The target is a GrpB family protein from Burkholderiales.

Target sequence: MPTLHEAADYQPLLRQKFEQVRHRLLARWPTARIEHIGASSLPGAVSKGDLDVLMLVAPKDLEAVRMVLVDDGYTEKTDTLRTSMLCMLEAHDHAVQLVAAGSRHERDFLTFRDRLRADPHRVAEYNALKRQHAGASDADYRAAKAAFIQLVLR

Starting minibinder sequence: MSDDDDDDDDEERERRREELLEDFEAEFEAFVRRMEELFRLLLKAIRNGGDPDEIERELRHLGRDFEVFVRRFRAVANGDIREPRF

A model of the two together, with the target as the first chain:
Amino acid sequence: MPTLHEAADYQPLLRQKFEQVRHRLLARWPTARIEHIGASSLPGAVSKGDLDVLMLVAPKDLEAVRMVLVDDGYTEKTDTLRTSMLCMLEAHDHAVQLVAAGSRHERDFLTFRDRLRADPHRVAEYNALKRQHAGASDADYRAAKAAFIQLVLR
Amino acid sequence: MSDDDDDDDDEERERRREELLEDFEAEFEAFVRRMEELFRLLLKAIRNGGDPDEIERELRHLGRDFEVFVRRFRAVANGDIREPRF
Repeated sequence: MPTLHEAADYQPLLRQKFEQVRHRLLARWPTARIEHIGASSLPGAVSKGDLDVLMLVAPKDLEAVRMVLVDDGYTEKTDTLRTSMLCMLEAHDHAVQLVAAGSRHERDFLTFRDRLRADPHRVAEYNALKRQHAGASDADYRAAKAAFIQLVLR
Repeated sequence: MSDDDDDDDDEERERRREELLEDFEAEFEAFVRRMEELFRLLLKAIRNGGDPDEIERELRHLGRDFEVFVRRFRAVANGDIREPRF
């Protein structure tokens, strides 16, 4: 597991970068909804410093938007969940979760974020989980994280 | 004392695997339809004197998407698909 950073050390810069990414995406797609998600969107969360961006588009537009992002230099992730309504794309300094508006994926991303924003005890549990797995295998960490996500989404 | 916990874990694992396979099947079918439509459009453009540079660019897009599909197939077959990064 990479080094975990405390929120005060990494989140202010990532909030600024999020706004830059959001402006760039909205300039191209003015009707998209762009949301800050992931650990950098959760006050108090420790993280390796990733920036995650939720981009919500009409279902009929998802594949066209994906192709433009790939042409712009994003790389489609091949080892995360992909559905007709969800595609994860990476740039060098952030990731985009490209999601169909109204889908179960929108609900899951926003519910997870919003519940953790509202509950500092859950954020503390998430931080403890990350620290507890600092020396663990990637598979053990992924399993623990998946279980925590499902607990929060119940 | 009971094996019920093991049976429940096996059922949950099988349900998750079935969901992943259903999603992958839908993705594969959508990819095939997109490929057929792209080939049809490219043939029409060639017959109508379409721009060779644009035709090549679209063929390169198709090739890139096929490489992504191949990598995803291997990840699904190996059980290497991760949850979305929340």

Every structure and binding outcome described here was predicted by computation rather than measured.

## Step 1: P84L

The edit P84L lowered predicted affinity. Pro84, in the binder's C-terminal loop, had rested against the target's Leu81, Leu86 and Phe109, whereas the leucine variant could not be placed on the target with confidence. Both residues are nonpolar, but proline's ring also restrains the backbone, so its compact shape or its rigidity may have mattered.

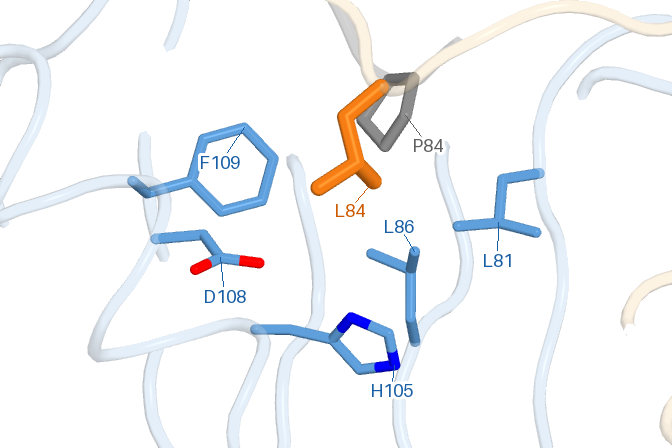
P84L beside the target's Leu81, Leu86, Asp108 and Phe109, with the old side chain in gray, the new one in orange and target residues in blue. Each close-up shows one of several predicted models, with close polar atoms joined by dashes; a bond that most other predictions lack is treated as absent in the text.

## Step 2: R34W

With R34W, the design ranked lower. Arg34, on the binder's first helix, lay close to the target's Arg66, a pairing of two positive charges. Tryptophan removed the binder's charge but brought a large, rigid ring, and no reliable binding arrangement emerged. Removing an apparent repulsion was not enough to help.

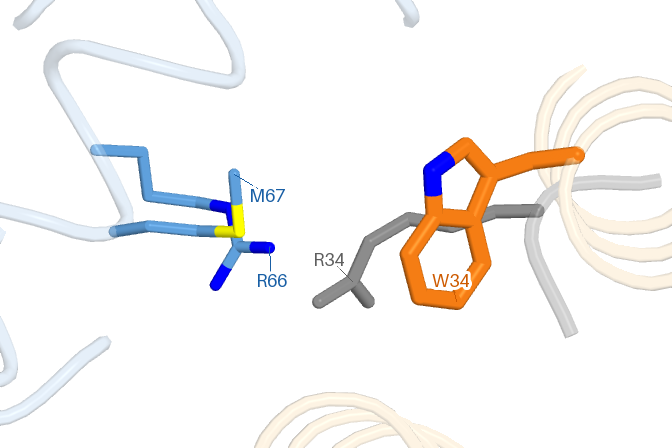
R34W with the target's Arg66 and Met67.

## Step 3: R82M

The modelled interface deteriorated with R82M. In the binder's terminal loop, Arg82 made backbone hydrogen bonds to the target's Asp79 and Leu81 and lay against Asp79, Thr80 and Arg142. Methionine kept all of this and removed the like charge near Arg142, and the binder's Leu20 gained contact with the target's Leu81. However, the salt bridge to Asp79 was lost, which suggests that this charge pair outweighed the nearby repulsion.

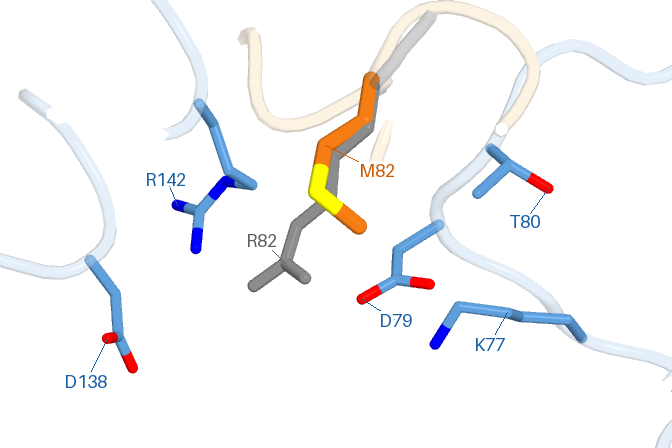
R82M among the target's Lys77, Asp79, Thr80, Asp138 and Arg142.

## Step 4: I81M

I81M was expected to reduce affinity. The binder's Ile81, in the same loop, had fitted against the target's Asp79 and Thr80, but methionine only grazed Asp79. The binder's Arg72 also came close to the like charge of the target's Arg82. A stiff, branched side chain probably suited this spot better than a flexible, unbranched one.

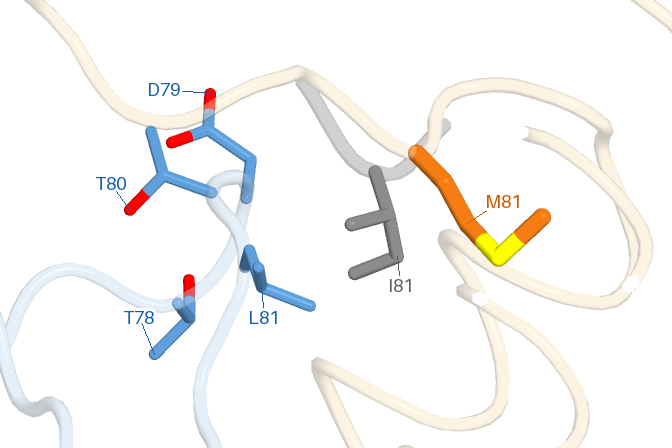
I81M next to the target's Thr78, Asp79, Thr80 and Leu81.

## Step 5: R34V

By the model, R34V made the design less likely to bind. Valine removed the binder's positive charge near the target's Arg66, but the position of the binder on the target became uncertain. Since a small nonpolar residue fared poorly just as a large one had, bulk alone was an unlikely explanation.

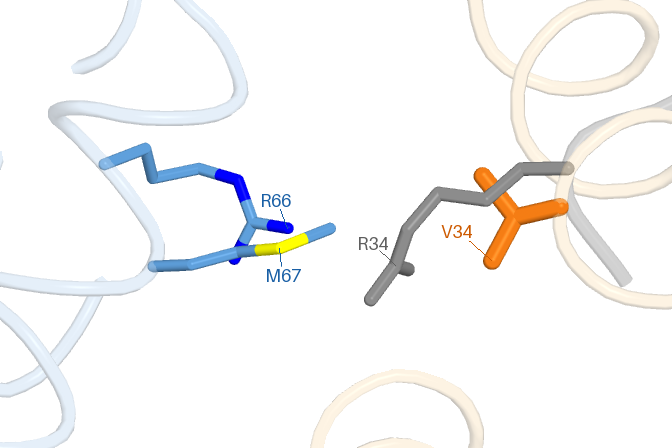
R34V with the target's Arg66 and Met67.

## Step 6: R85K

Predicted affinity was about the same after R85K. Arg85, near the binder's C-terminus, formed salt bridges with the target's Asp50, Asp52 and Glu90. Lysine lost the Glu90 bridge but kept those to the aspartates, along with a contact with Met88 and a backbone hydrogen bond to Gln97. Either long, positive side chain seemed to satisfy this acidic patch. The working design kept arginine.

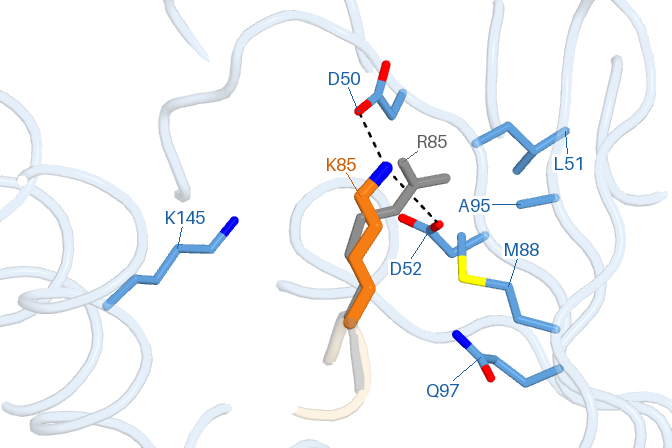
R85K with nearby target residues, including Asp50, Asp52, Met88 and Gln97.

## Step 7: R34K

The design carrying R34K ranked lower. Lysine preserved the positive charge that the binder's Arg34 had held near the target's Arg66, yet the model found no dependable placement for the complex. Charge alone therefore did not account for arginine's advantage in this sequence, and the contacts offered no other explanation.

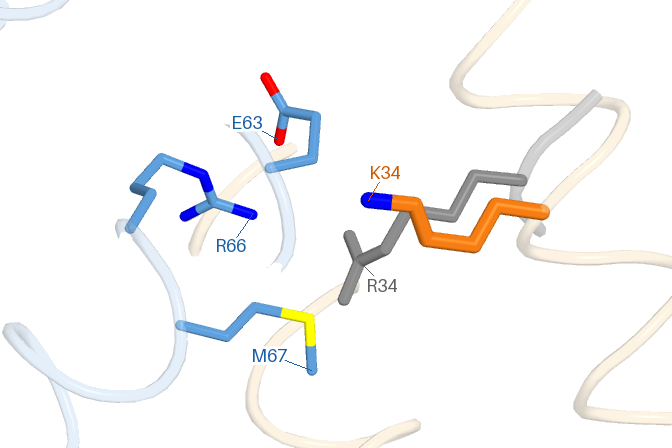
R34K, with the variant laid onto the earlier design's pose, near the target's Glu63, Arg66 and Met67.

## Step 8: E58I

E58I raised predicted affinity and was carried into the working design. Glu58, on the binder's second helix, had only brushed the target's Met67, and isoleucine made no lasting target contact. The gains appeared on the binder's first helix, where Glu27 met the target's Arg82 and Arg34 formed a salt bridge with the target's Glu63. The benefit was thus probably indirect, perhaps a shift in how the helices sat once a charged residue became nonpolar.

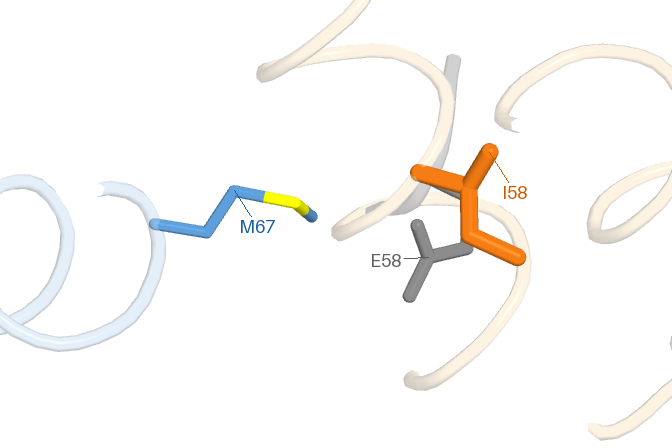
E58I beside the target's Met67.

## Step 9: D3E

D3E left the ranking essentially unchanged and was not kept. Neither aspartate nor the slightly longer glutamate engaged the target from this position in the binder's N-terminal loop. A swap that preserves charge outside the interface has little to act on.

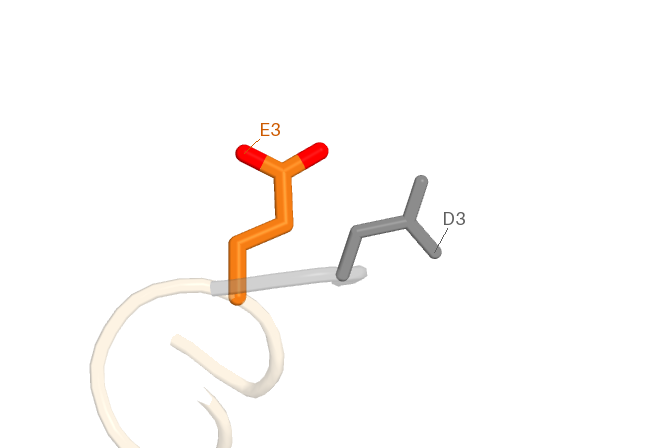
D3E, with no target residue close enough to be drawn.

## Step 10: R34K

Made this time alongside Ile58, R34K greatly improved the modelled interface and joined the working design. The binder's Arg34 had paired with the target's Glu63 while lying near the target's Arg66 and Arg82. Lysine stayed near both arginines, now touching Arg66, but formed its salt bridge with the target's Glu76 instead.

Contacts along the binder's first helix changed too. Glu29 reached the target's Ser84, Arg33 reached its Glu63, and Ala30 replaced Glu27 against its Arg82. This broader fit plausibly explained the gain. The same edit had ranked lower in step 7, when position 58 was still glutamate, so its predicted value depended on the rest of the sequence.

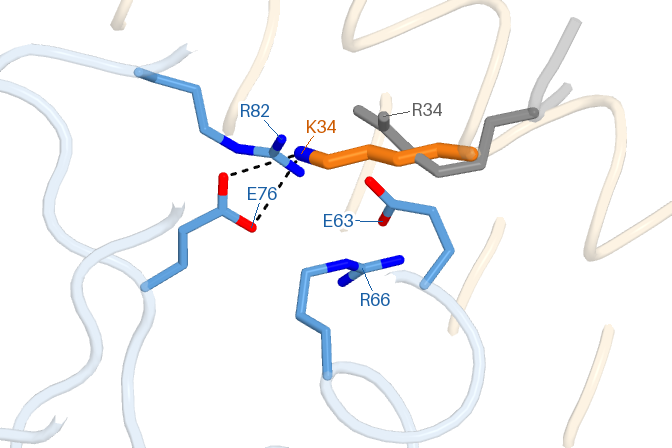
R34K among the target's Glu63, Arg66, Glu76 and Arg82.

## Step 11: A26D

A26D made no appreciable difference to predicted affinity. Ala26, on the binder's first helix, had no persistent partner, while aspartate reached the target's Thr83. An added contact need not bring a net gain, particularly when a charged group must shed water to make it. The working design retained alanine.

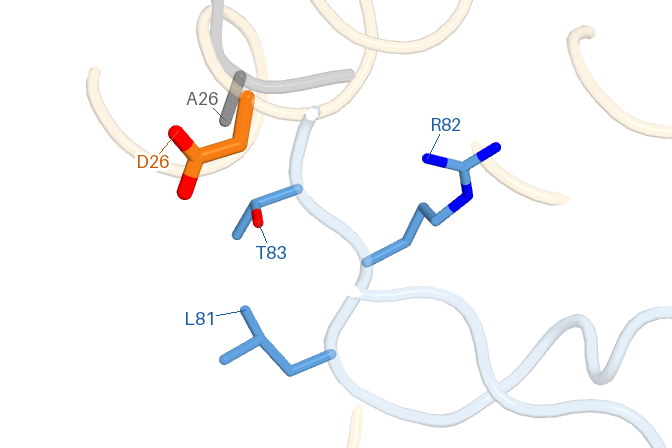
A26D near the target's Leu81, Arg82 and Thr83.

## Step 12: D6A

With D6A, the design was about as likely to bind as before, by the model. Position 6 lay in the acidic stretch at the start of the binder's first helix, and neither residue held a target contact. Alanine generally favors helices more than aspartate does, but no benefit showed here, and the edit was set aside.

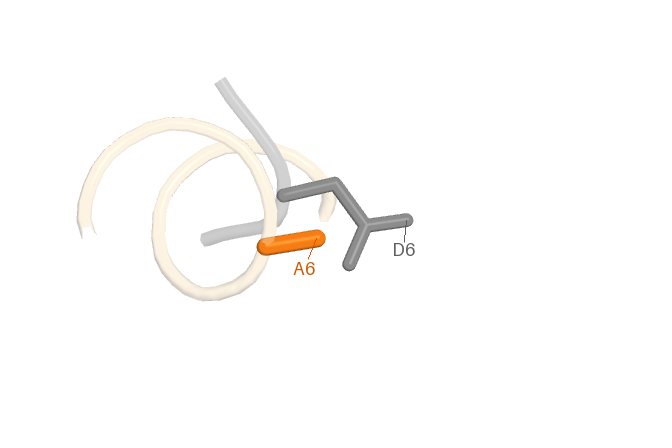
D6A, with no target residue within drawing range.

## Step 13: D3E

Tried on the updated working design, D3E again ranked about level. The binder's N-terminal loop remained out of steady contact with the target whichever acid it carried, so the changes at positions 34 and 58 had given it no evident role. Asp3 stayed.

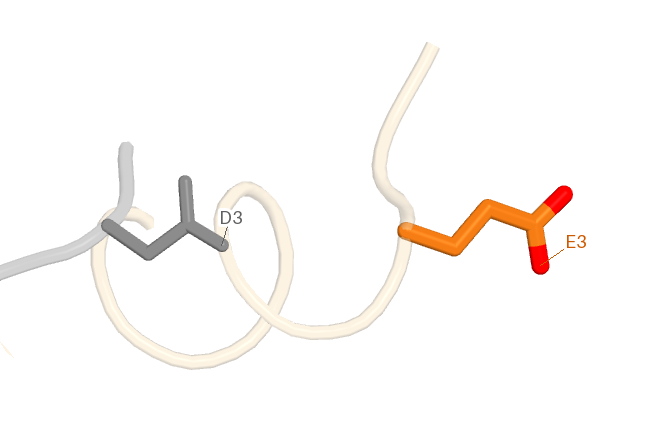
D3E, with the old binder laid onto the new pose and no target residue near enough to show.

## Step 14: V68N

Predicted affinity fell sharply with V68N. Val68, on the binder's second helix, had sat against the target's Glu76, whereas asparagine touched Thr78 instead. Salt bridges appeared from the binder's Arg82 to the target's Asp79 and from the binder's Arg85 to the target's Glu90, but did not compensate. Valine may have offered a snug nonpolar surface to the carbon portion of Glu76, which a polar amide with a weak helix preference could not supply.

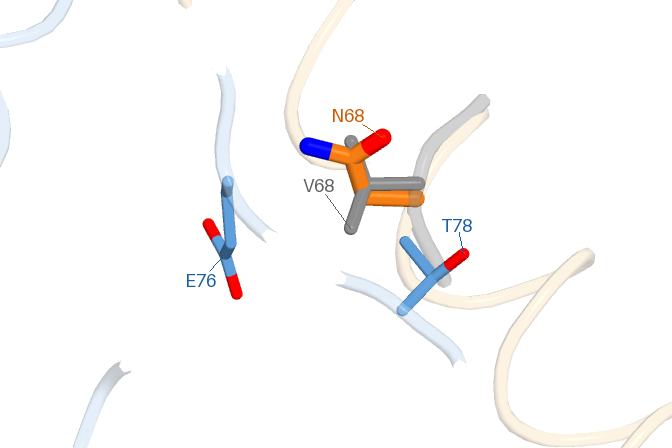
V68N beside the target's Glu76 and Thr78.

## Step 15: E19Q

The modelled interface neither improved nor deteriorated noticeably with E19Q. The edit removed a negative charge from the binder's first helix while keeping the side chain's size. Neither residue had a stable target partner, consistent with the lack of effect, and the working design kept glutamate.

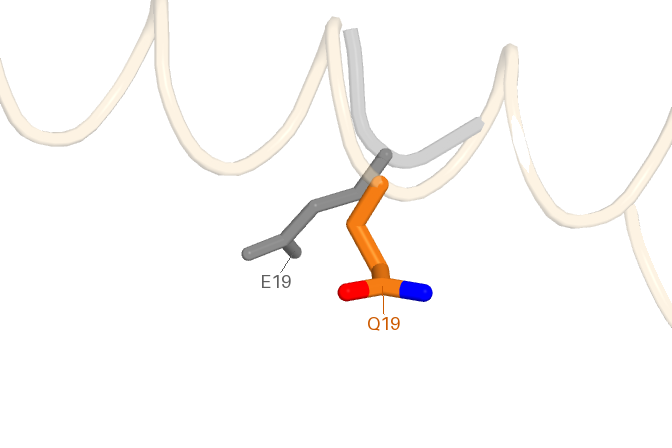
E19Q, with no target residue close enough to appear.

## Step 16: E37D

E37D was expected to reduce affinity greatly. Glu37, on the binder's first helix, had lain against the target's Glu63 and Ala64. Aspartate, with the same charge but one carbon fewer, held neither contact. The contacts that the binder's Glu29, Ala30 and Arg33 had gained in step 10 vanished as well. Glutamate's reach, and perhaps its stronger helix preference, seemed to help seat this whole stretch.

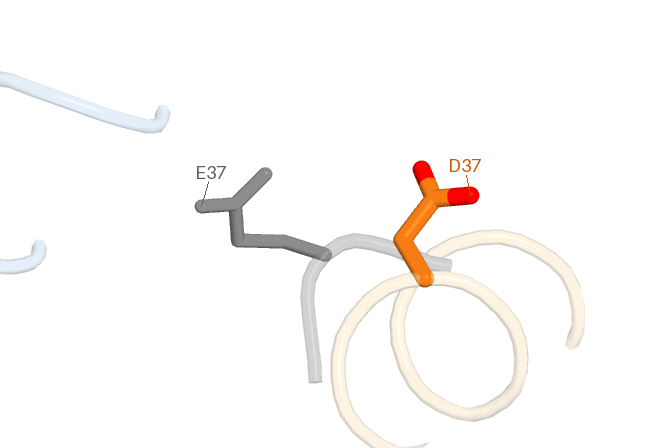
E37D, with the old binder laid onto the new pose and no target residue close enough to be drawn.

## Step 17: F86L

The F86L variant ranked about the same as the working design and was not adopted. Phe86, the binder's last residue, nestled among the target's Asp108, Phe109, Phe112, Ile149 and Leu153. Leucine kept Phe109, Phe112 and Ile149 and added a backbone hydrogen bond to the target's Gly38, while the binder's Pro84 lost contact with Phe109. This largely hydrophobic site appeared to accept an aliphatic side chain as readily as a ring.

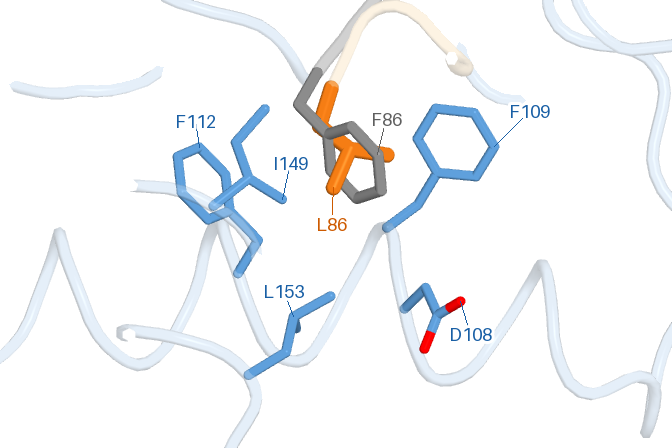
F86L among the target's Asp108, Phe109, Phe112, Ile149 and Leu153.

## Step 18: R71N

R71N made the design far less likely to bind, by the model. At this position on the binder's second helix, both arginine and asparagine touched the target's Thr78, so the local contact did not explain the drop. Farther away, the binder's Glu29, Ala30 and Arg33 lost their partners. The binder's Val68 gained contact with Thr78, and the loop salt bridges seen in step 14 reappeared, again without compensating. Arginine's length, charge or helix preference may have helped keep both helices in position.

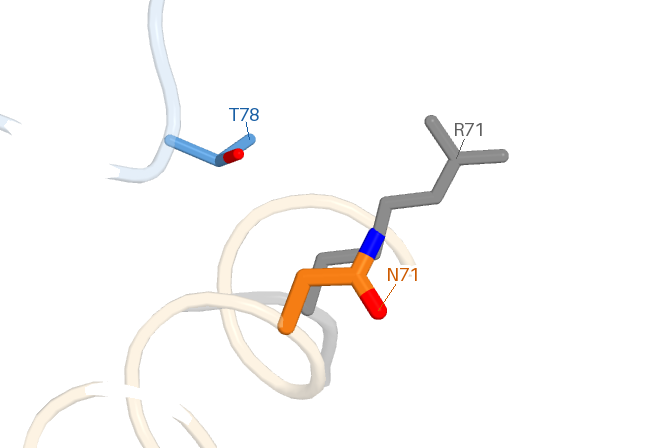
R71N next to the target's Thr78.

## The final design and what the target favors

The best design overall was the one from step 10, carrying E58I and R34K. It ranked far higher than the starting design, and its interface was predicted with confidence.

Final sequence: MSDDDDDDDDEERERRREELLEDFEAEFEAFVRKMEELFRLLLKAIRNGGDPDEIERILRHLGRDFEVFVRRFRAVANGDIREPRF

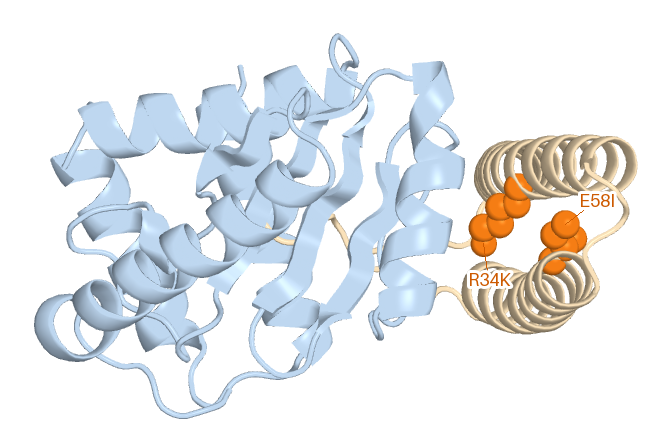
The whole final complex, with the target in pale blue, the binder in pale orange and the side chains that differ from the start as orange spheres.

In the binder's terminal loop, the predictions favored branched Ile81 against the target's Asp79 and Thr80, and Pro84 against its Leu81 and Phe109. They preferred arginine to methionine at binder position 82, whose backbone bonded to the target's Asp79 and Leu81 and whose side chain paired with Asp138 in the final model. Position 85 accepted arginine or lysine facing the target's Asp50 and Asp52. Position 86 accepted phenylalanine or leucine against the target's Phe109, Phe112 and Ile149.

On the binder's helices, the predictions favored the reach of Glu37 toward the target's Glu63 and Ala64, nonpolar Val68 against its Glu76, and long Arg71 beside its Thr78. Lys34 paired with the target's Glu76, but was preferred only with Ile58 present. The binder's Leu38, Leu41 and His61 also covered the target's Met67, while its Arg57 and Asp65 paired with the target's Asp71 and Arg66, respectively, though no edit tested these positions.

The predictions argued most strongly against shortening the binder's Glu37 or placing asparagine at 68 or 71. They also disfavored methionine at 81, leucine at 84 and, at least in the starting sequence, tryptophan or valine at 34. Edits at binder positions 3, 6, 19 and 26 offered little. Overall, the predictions favored a binder with both helices well seated and a terminal loop that supplied positive charge to the target's acidic patch and nonpolar side chains to its hydrophobic one.